The binding site on this target, an alpha/beta hydrolase from Actinomycetes (the sequence may be one domain of it), poses a mixed chemical problem. Its centre is greasy and aromatic, its rim carries many acidic side chains, and one edge is a glycine-containing loop. A binder has to cover the first, come to terms with the second and find something to hold on the third. The binder examined here is a nanobody of 112 residues, which meets the site with its three CDR loops and part of its framework.

The structures and the binding outcomes below were all computed; no laboratory measurement of affinity supports them. Numbering runs sequentially along each chain as shown, not by an antibody scheme.

Target sequence: MSWDVYIMRVPQDVEEVEDIPGGWEPPSLGMVGEVREVLVEQLPGIVFDNDGRGEYDGPGFRIGIPLPGNDSEEVEMVALFVHGGGDAAGAALAVTEALGARAIETGNGGWLTAETAAEAFNAWQTYRDRVVRGDEVTDTTEST

Starting binder sequence: EVQLVESGGGLVQAGGSLRLSCVASGITSKRILMAWYRQPPGNERDWVATILGVPTLYADSVKGRFTVSRDNAKNTLYLQMNSLEPEDTATYYCWDATNLIWGQGTLVTVSS

Backbone model:
């Protein structure tokens, strides 16, 4: 199970995720090659496979990042598939900001912001630990 | 009071095809981001595919075999699954980011 972060250019005047109009299409984040350069800068040591998928090993977490292999494709959305713990929320924020974008996260289902990112990630970790151990967890810190 | 109901699961032989549907009921507002996940027996729920308006993303294990689509007029999300393998055996869930809700799941069993 991963904590998923969907990064796209949504105007700042869209207050809630549910205010995004149906059928709305995000502007391009840039070409794949440009996006990859941002990822390399923000996630030092990221590796890409032959299909263009990025893999980043951080302290206590991993991030999978599907991207097209063709550098000249346009990218409208970047998804981060986060596993583990540590300061993964900080890494997700840094990538989001460097892309000049906003992100929706699957912990609370809201905007990823500096003010809420740690709480959203903690909520997801708590849910993950309950699902993995069932409902018999007596101390949530033991299940990680 | 929005609910998601998956259907179209069943038993299929390896190499076969299935089409899953996820019908939204309740409020008919449009949805921007929806996804398919799957939970293999005894394992964690894994990401399969995401659709955001036009852009689509796929897990590497299903790329080229699965296609996500939606019909907003019917409030329905689809997953077309081709070239099925025994490793695709799982309960498949749809997820709606806007309403933070999961469907009940539909079981897919792929026999060798």
């Amino acid at each position: 199970m991963s904590w998923d972060v969907y990064i796209m250019r949504v105007p700042q005047d869209v207050e809630e995720v549910e205010d995004i109009p149906g059928g709305w299409e995000p502007p391009s984040l840039g070409m794949v090659g440009e996006v990859r350069e941002v990822l390399v800068e923000q996630l030092p040591g990221i590796v890409f496979d032959n299909d263009g998928r990025g893999e980043y090993d951080g302290p206590g977490f991993r991030i999978g990042i599907p991207l097209p292999g063709n550098d000249s494709e346009e990218v409208e959305m970047v998804a981060l598939f986060v596993h583990g713990g540590g300061d993964a929320a900080g890494a997700a924020l840094a990538v989001t900001e460097a892309l000049g974008a906003r992100a929706i996260e699957t912990g609370n289902g809201g905007w990823l912001t500096a003010e809420t990112a740690a709480e959203a990630f903690n909520a997801w970790q708590t849910y993950r630990d309950r699902v993995v151990r069932g409902d018999e967890v007596t101390d949530t810190t033991e299940s990680t | 009071e929005v609910q998601l109901v998956e259907s179209g699961g069943g038993l299929v032989q390896a190499g076969g095809s299935l089409r899953l549907s996820c019908v939204a009921s309740g409020i008919t507002s449009k949805r921007i981001l929806m996804a398919w996940y799957r939970q293999p027996p005894g394992n964690e729920r894994d990401w399969v595919a995401t659709i955001l308006g036009v852009p689509t993303l796929y897990a590497d294990s299903v790329k080229g075999r699965f296609t996500v689509s939606r019909d907003n007029a019917k409030n329905t999300l689809y997953l077309q699954m081709n070239s099925l393998e025994p490793e695709d055996t799982a309960t498949y869930y749809c997820w709606d980011a806007t309403n933070l809700i999961w469907g009940q799941g539909t079981l897919v069993t792929v026999s060798s």

In the starting model, binder L33 (CDR1) lay against target Y6, and T50 (CDR2) both hydrogen-bonded to and packed on the same tyrosine. L52, V54 and L57 of CDR2 covered target M8, E25 and M77 respectively. Framework residue W47 sat on P66 and F81, Y37 hydrogen-bonded to D4, and W95 of CDR3 rested on T106. This design was the first baseline. Each variant was compared with the best design so far, which became the new baseline only when a variant was ranked above it.

## L33D in CDR1

The first substitution replaced the leucine that packed on target Y6 with aspartate. Against the baseline, L33D was predicted to leave a poorer binder, and the baseline was kept. The model gave no reliable placement for D33, so its contacts could not be read. A likely reason is that a charged side chain is poorly suited to a position where leucine had offered a greasy surface to an aromatic ring.

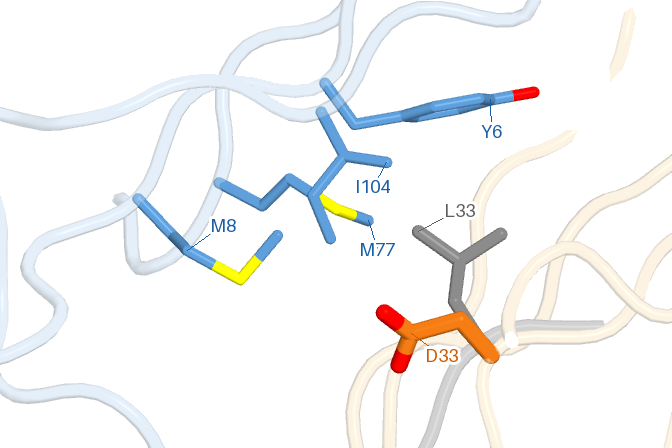
Close-up of L33D, the variant laid onto the earlier design's pose, with the old side chain in gray, the new one in orange and target residues Y6, M8, M77 and I104 in blue. These views use one predicted model apiece and draw its polar contacts as dashes; the discussion ignores those that don't recur across predictions.

## P55G in CDR2

P55 had no lasting contact with the target in the baseline. The predicted affinity of the P55G variant, set against the baseline, came out about even, and the proline was retained. G55 made no lasting contact either, which may be why little changed. Elsewhere, binder D60 now lay near target D51, a pairing of like charges.

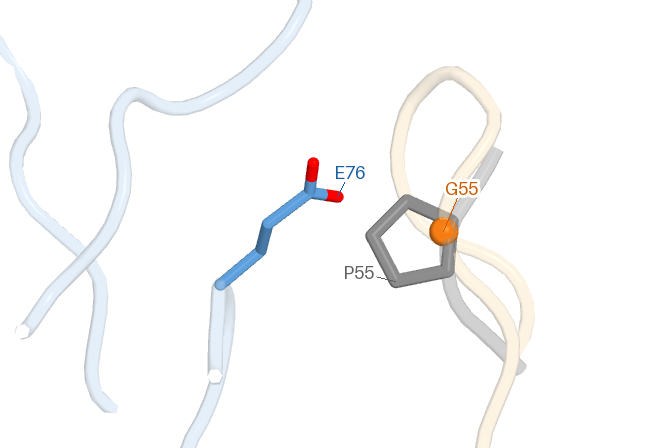
Close-up of P55G, with target residue E76 drawn.

## K30R/I32V/L52F in CDR1 and CDR2

Three substitutions were made together. In the baseline, K30 had no lasting contact, I32 only grazed target I20, and L52 packed on M8. With K30R/I32V/L52F in place, the binder was predicted to bind the target better, and the triple variant became the new baseline. R30 now packed on P21 and V32 on I20, while F52 spread over M8, I20, W24, M77 and I104. The broad reach of the phenylalanine over greasy residues is a plausible contributor, but the three changes were never separated, so none can be given the credit. D60 again sat close to target D51, evidently without cancelling the gain.

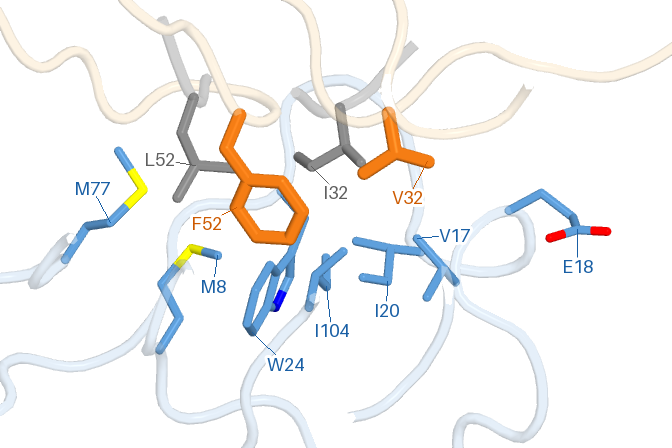
Close-up of I32V and L52F, with target residues M8, V17, E18, I20, W24, M77 and I104 drawn.

## A97N in CDR3

A97 made only slight contact with target G109. The interface after A97N was predicted to be more stable than the baseline's, and the substitution was carried forward. The side chain of N97 hydrogen-bonded to the backbone of target E105 and packed on T106. The inferred advantage is polarity: asparagine can hydrogen-bond through its side chain, which alanine cannot.

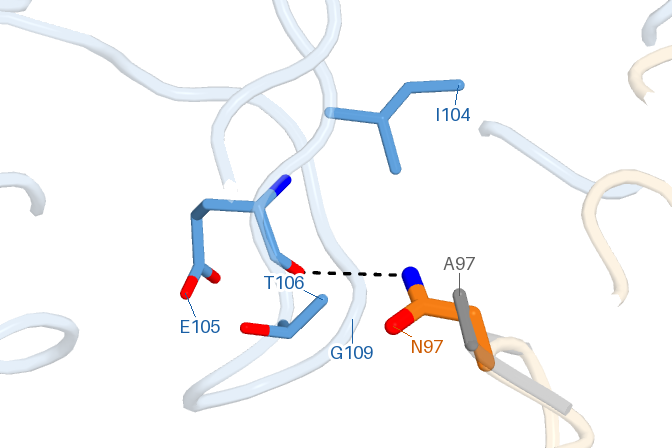
Close-up of A97N, with target residues I104, E105, T106 and G109 drawn.

## L100Y in CDR3

L100 packed on target N108, at the loop edge of the site. In the model, L100Y appeared to impair binding to the target, and leucine stayed in the baseline. Y100 packed on T106 and G107, and its side chain hydrogen-bonded to the backbone of G107. At the same time, N97 lost both its hydrogen bond to E105 and its packing on T106. The bulk of the tyrosine may have disturbed this neighbour, at a cost greater than its own new contacts repaid.

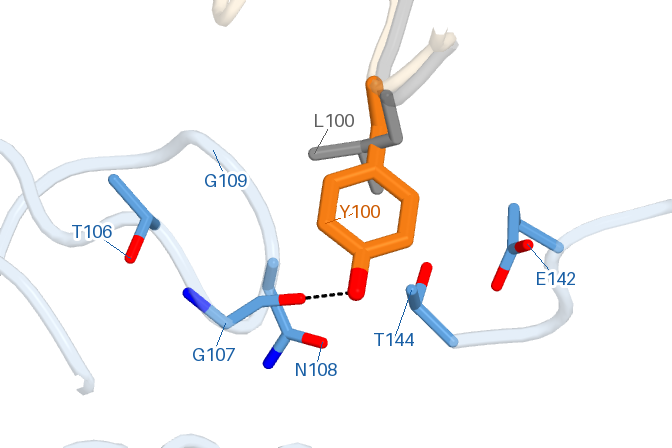
Close-up of L100Y, with target residues T106, G107, N108, G109, E142 and T144 drawn.

## L33I in CDR1

This variant returned to the leucine on target Y6 and replaced it with isoleucine, a side chain of the same size and greasiness but a different shape. The variant carrying L33I was predicted to underperform the baseline in binding the target, and it was not adopted. I33 still packed on Y6 and also reached I104. However, V32 lost its packing on I20, and N97 lost its hydrogen bond to E105. Since greasiness was preserved, shape is the likelier issue, though the contacts do not prove it.

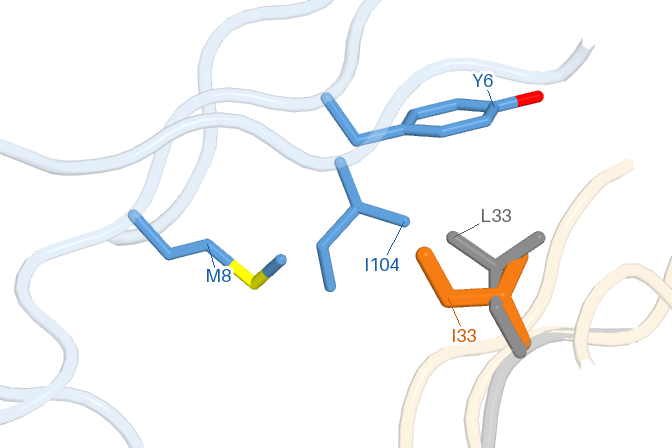
Close-up of L33I, with target residues Y6, M8 and I104 drawn.

## L33K in CDR1

The same leucine, still packed on target Y6, was next replaced by lysine. Against the baseline, L33K was predicted to leave a far poorer binder, and leucine was kept. K33 could not be placed with confidence, so there are no new contacts to interpret. As with aspartate, the probable difficulty is a charge where the baseline had a greasy contact.

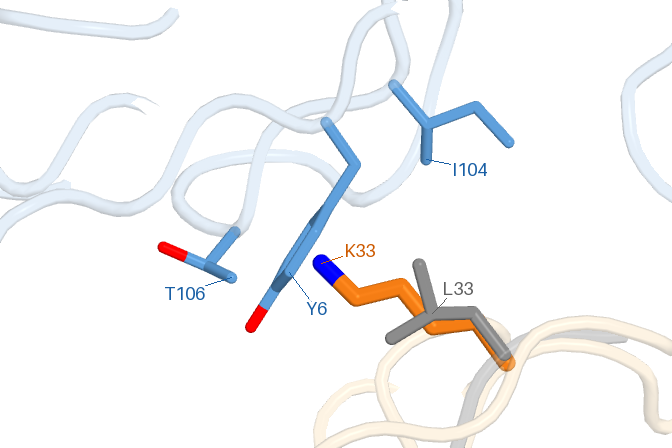
Close-up of L33K, the variant laid onto the earlier design's pose, with target residues Y6, I104 and T106 drawn.

## T50I in CDR2

T50 both packed on target Y6 and hydrogen-bonded to it. The predicted affinity of the T50I variant, set against the baseline, came out behind, and threonine was kept. I50 still packed on Y6 but could not replace the hydrogen bond, which is the likeliest reason for the loss. L57 also gave up its contact with A79, and N97 its hydrogen bond to E105.

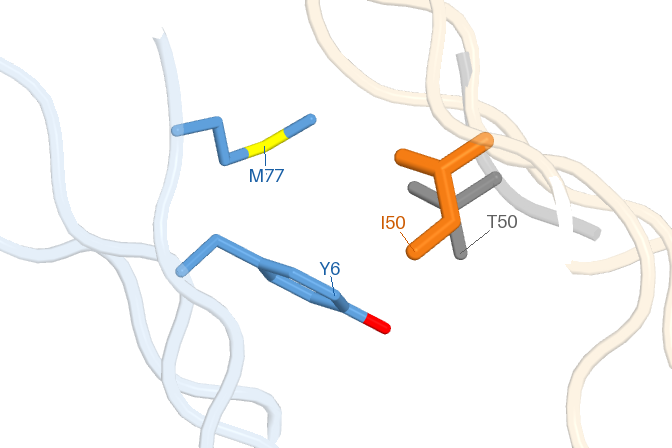
Close-up of T50I, with target residues Y6 and M77 drawn.

## L100Q in CDR3

Position 100 was revisited, this time exchanging the leucine on target N108 for glutamine. With L100Q made, the binder was predicted to bind the target better, and glutamine entered the baseline. Q100 kept the packing on N108, and its side chain added a hydrogen bond to the backbone of T106. Unlike tyrosine, it did so without costing N97 its contacts, so a polar side chain of modest size seems to suit this edge. The close approach of D60 to target D51 also disappeared.

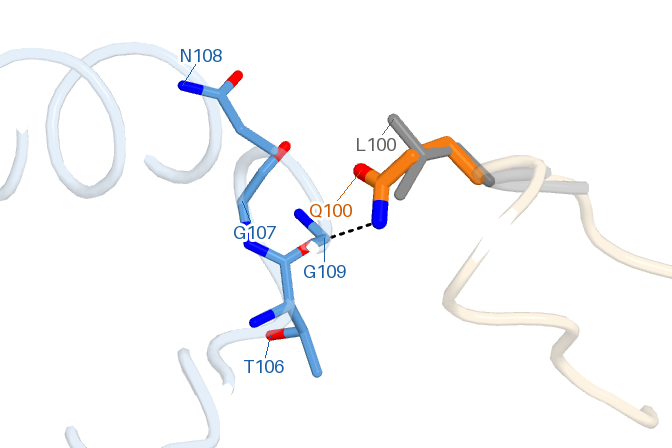
Close-up of L100Q, with target residues T106, G107, N108 and G109 drawn.

## L33I in CDR1, with Q100 present

Isoleucine was tested again at position 33, where leucine still packed on target Y6, now in the updated baseline. The interface after L33I was predicted to be less stable than before, and leucine remained. I33 again packed on Y6 and I104. This time the loss elsewhere was a backbone-to-backbone hydrogen bond between binder V54 and target W24. The extra contact with I104 did not compensate in either background, which again points tentatively to side-chain shape.

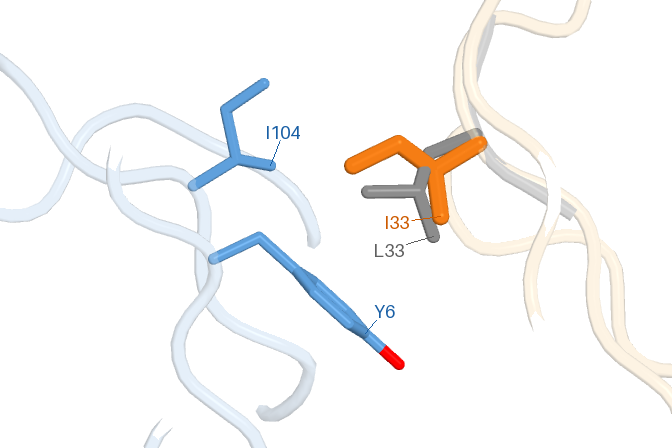
Close-up of L33I in the updated baseline, with target residues Y6 and I104 drawn.

## S29K in CDR1

S29 had no lasting contact with the target. In the model, S29K appeared to improve binding to the target, and lysine joined the baseline. K29 packed on target E18. Opposite charges brought near each other offer a reasonable explanation, although the model showed packing and not a defined salt bridge. D60 once more lay close to target D51.

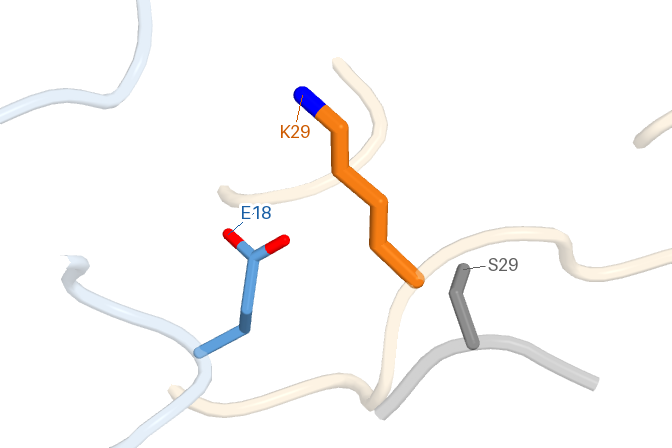
Close-up of S29K, with target residue E18 drawn.

## L33H in CDR1

Histidine, a polar aromatic side chain, was placed where L33 packed on target Y6. The variant carrying L33H was predicted to underperform the baseline in binding the target, and leucine was retained. H33 kept the contact with Y6, W47 gained a hydrogen bond to Y6, and F52 moved onto the same tyrosine. In exchange, F52 lost I20 and W24. Histidine's greater polarity may make it a weaker partner than leucine here.

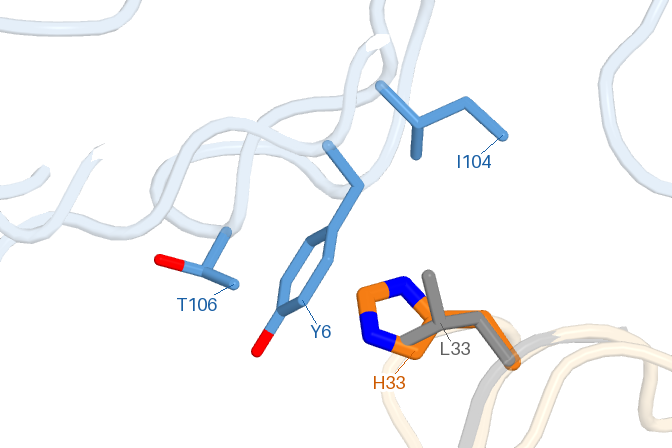
Close-up of L33H, with target residues Y6, I104 and T106 drawn.

## G53N in CDR2

G53 only brushed target W24. Against the baseline, G53N was predicted to leave a binder about as good as before, and glycine was kept. The side chain of N53 hydrogen-bonded to the backbones of P21 and W24, and it packed on G23 and W24. F52, however, lost its contact with I104. That loss may have offset the gains, but the contacts do not settle the matter.

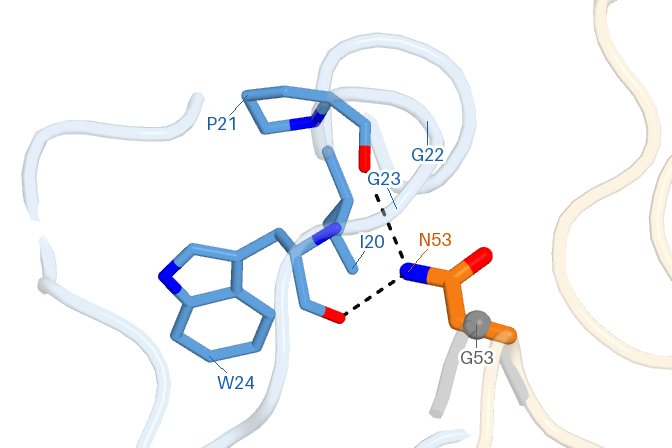
Close-up of G53N, with target residues I20, P21, G22, G23 and W24 drawn.

## T50M in CDR2

Methionine replaced the threonine that packed on and hydrogen-bonded to target Y6. The predicted affinity of the T50M variant, set against the baseline, came out behind, and threonine stayed. M50 packed on Y6 and M77, while R45 gained contact with M1 and L57 with F81. Even so, the hydrogen bond to Y6 was gone, as it had been with isoleucine, and extra greasy contact apparently did not make up for it.

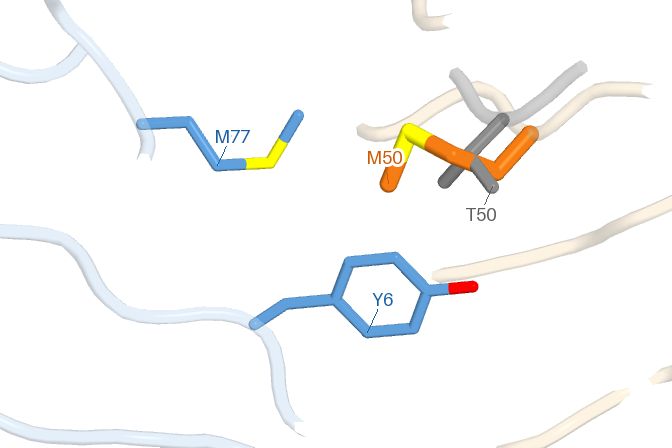
Close-up of T50M, with target residues Y6 and M77 drawn.

## V54R in CDR2

V54 packed on target E25, a greasy side chain beside an acidic one. With V54R made, the binder was predicted to bind the target better, and arginine was adopted. R54 packed on E25 and E76, formed a salt bridge with E76, and made a hydrogen bond to E25 through its own backbone. R30 also gained G22, and T98 gained E18, while V32 lost E18 and I20 and F52 lost I104. The positive charge facing acidic residues is the likeliest source of the improvement.

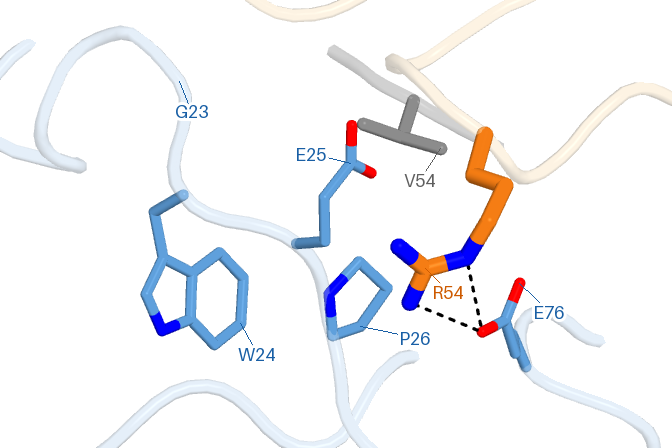
Close-up of V54R, with target residues G23, W24, E25, P26 and E76 drawn.

## The final design

The V54R variant was the best design overall and was predicted to be a far better binder than the starting one. It differed from the start by S29K/K30R/I32V/L52F/V54R/A97N/L100Q, and its modelled interface was a confident one.

Final binder sequence: EVQLVESGGGLVQAGGSLRLSCVASGITKRRVLMAWYRQPPGNERDWVATIFGRPTLYADSVKGRFTVSRDNAKNTLYLQMNSLEPEDTATYYCWDNTNQIWGQGTLVTVSS

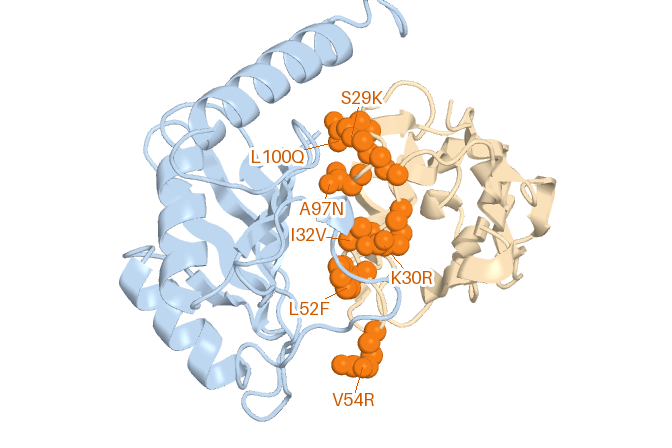
The whole final complex, target in pale blue and binder in pale orange, with the side chains that differ from the start shown as orange spheres.

## What this target wants from a binder

The predictions favored a greasy centre, with polar and positively charged side chains placed around it. At position 33, leucine against target Y6 outranked every replacement tried: aspartate, lysine, histidine and, in two backgrounds, isoleucine. Charge is best avoided there, and greasiness alone was not enough. Position 50 favored threonine, which pairs packing with a hydrogen bond to Y6; isoleucine and methionine kept only the packing. Phenylalanine at 52 covered much of the greasy surface, but its value remains tied to R30 and V32, which arrived with it.

Near the acidic rim, the predictions favored positive charge: lysine at 29 beside E18, and arginine at 54 beside E25 and E76. Along the loop edge, they favored side chains that hydrogen-bond to the target's backbone, asparagine at 97 and glutamine at 100. Tyrosine at 100 also made such a bond yet ranked lower, so a new bond is best weighed against what neighbouring residues lose. Positions 53 and 55 tolerated the single change tried at each, with little predicted effect.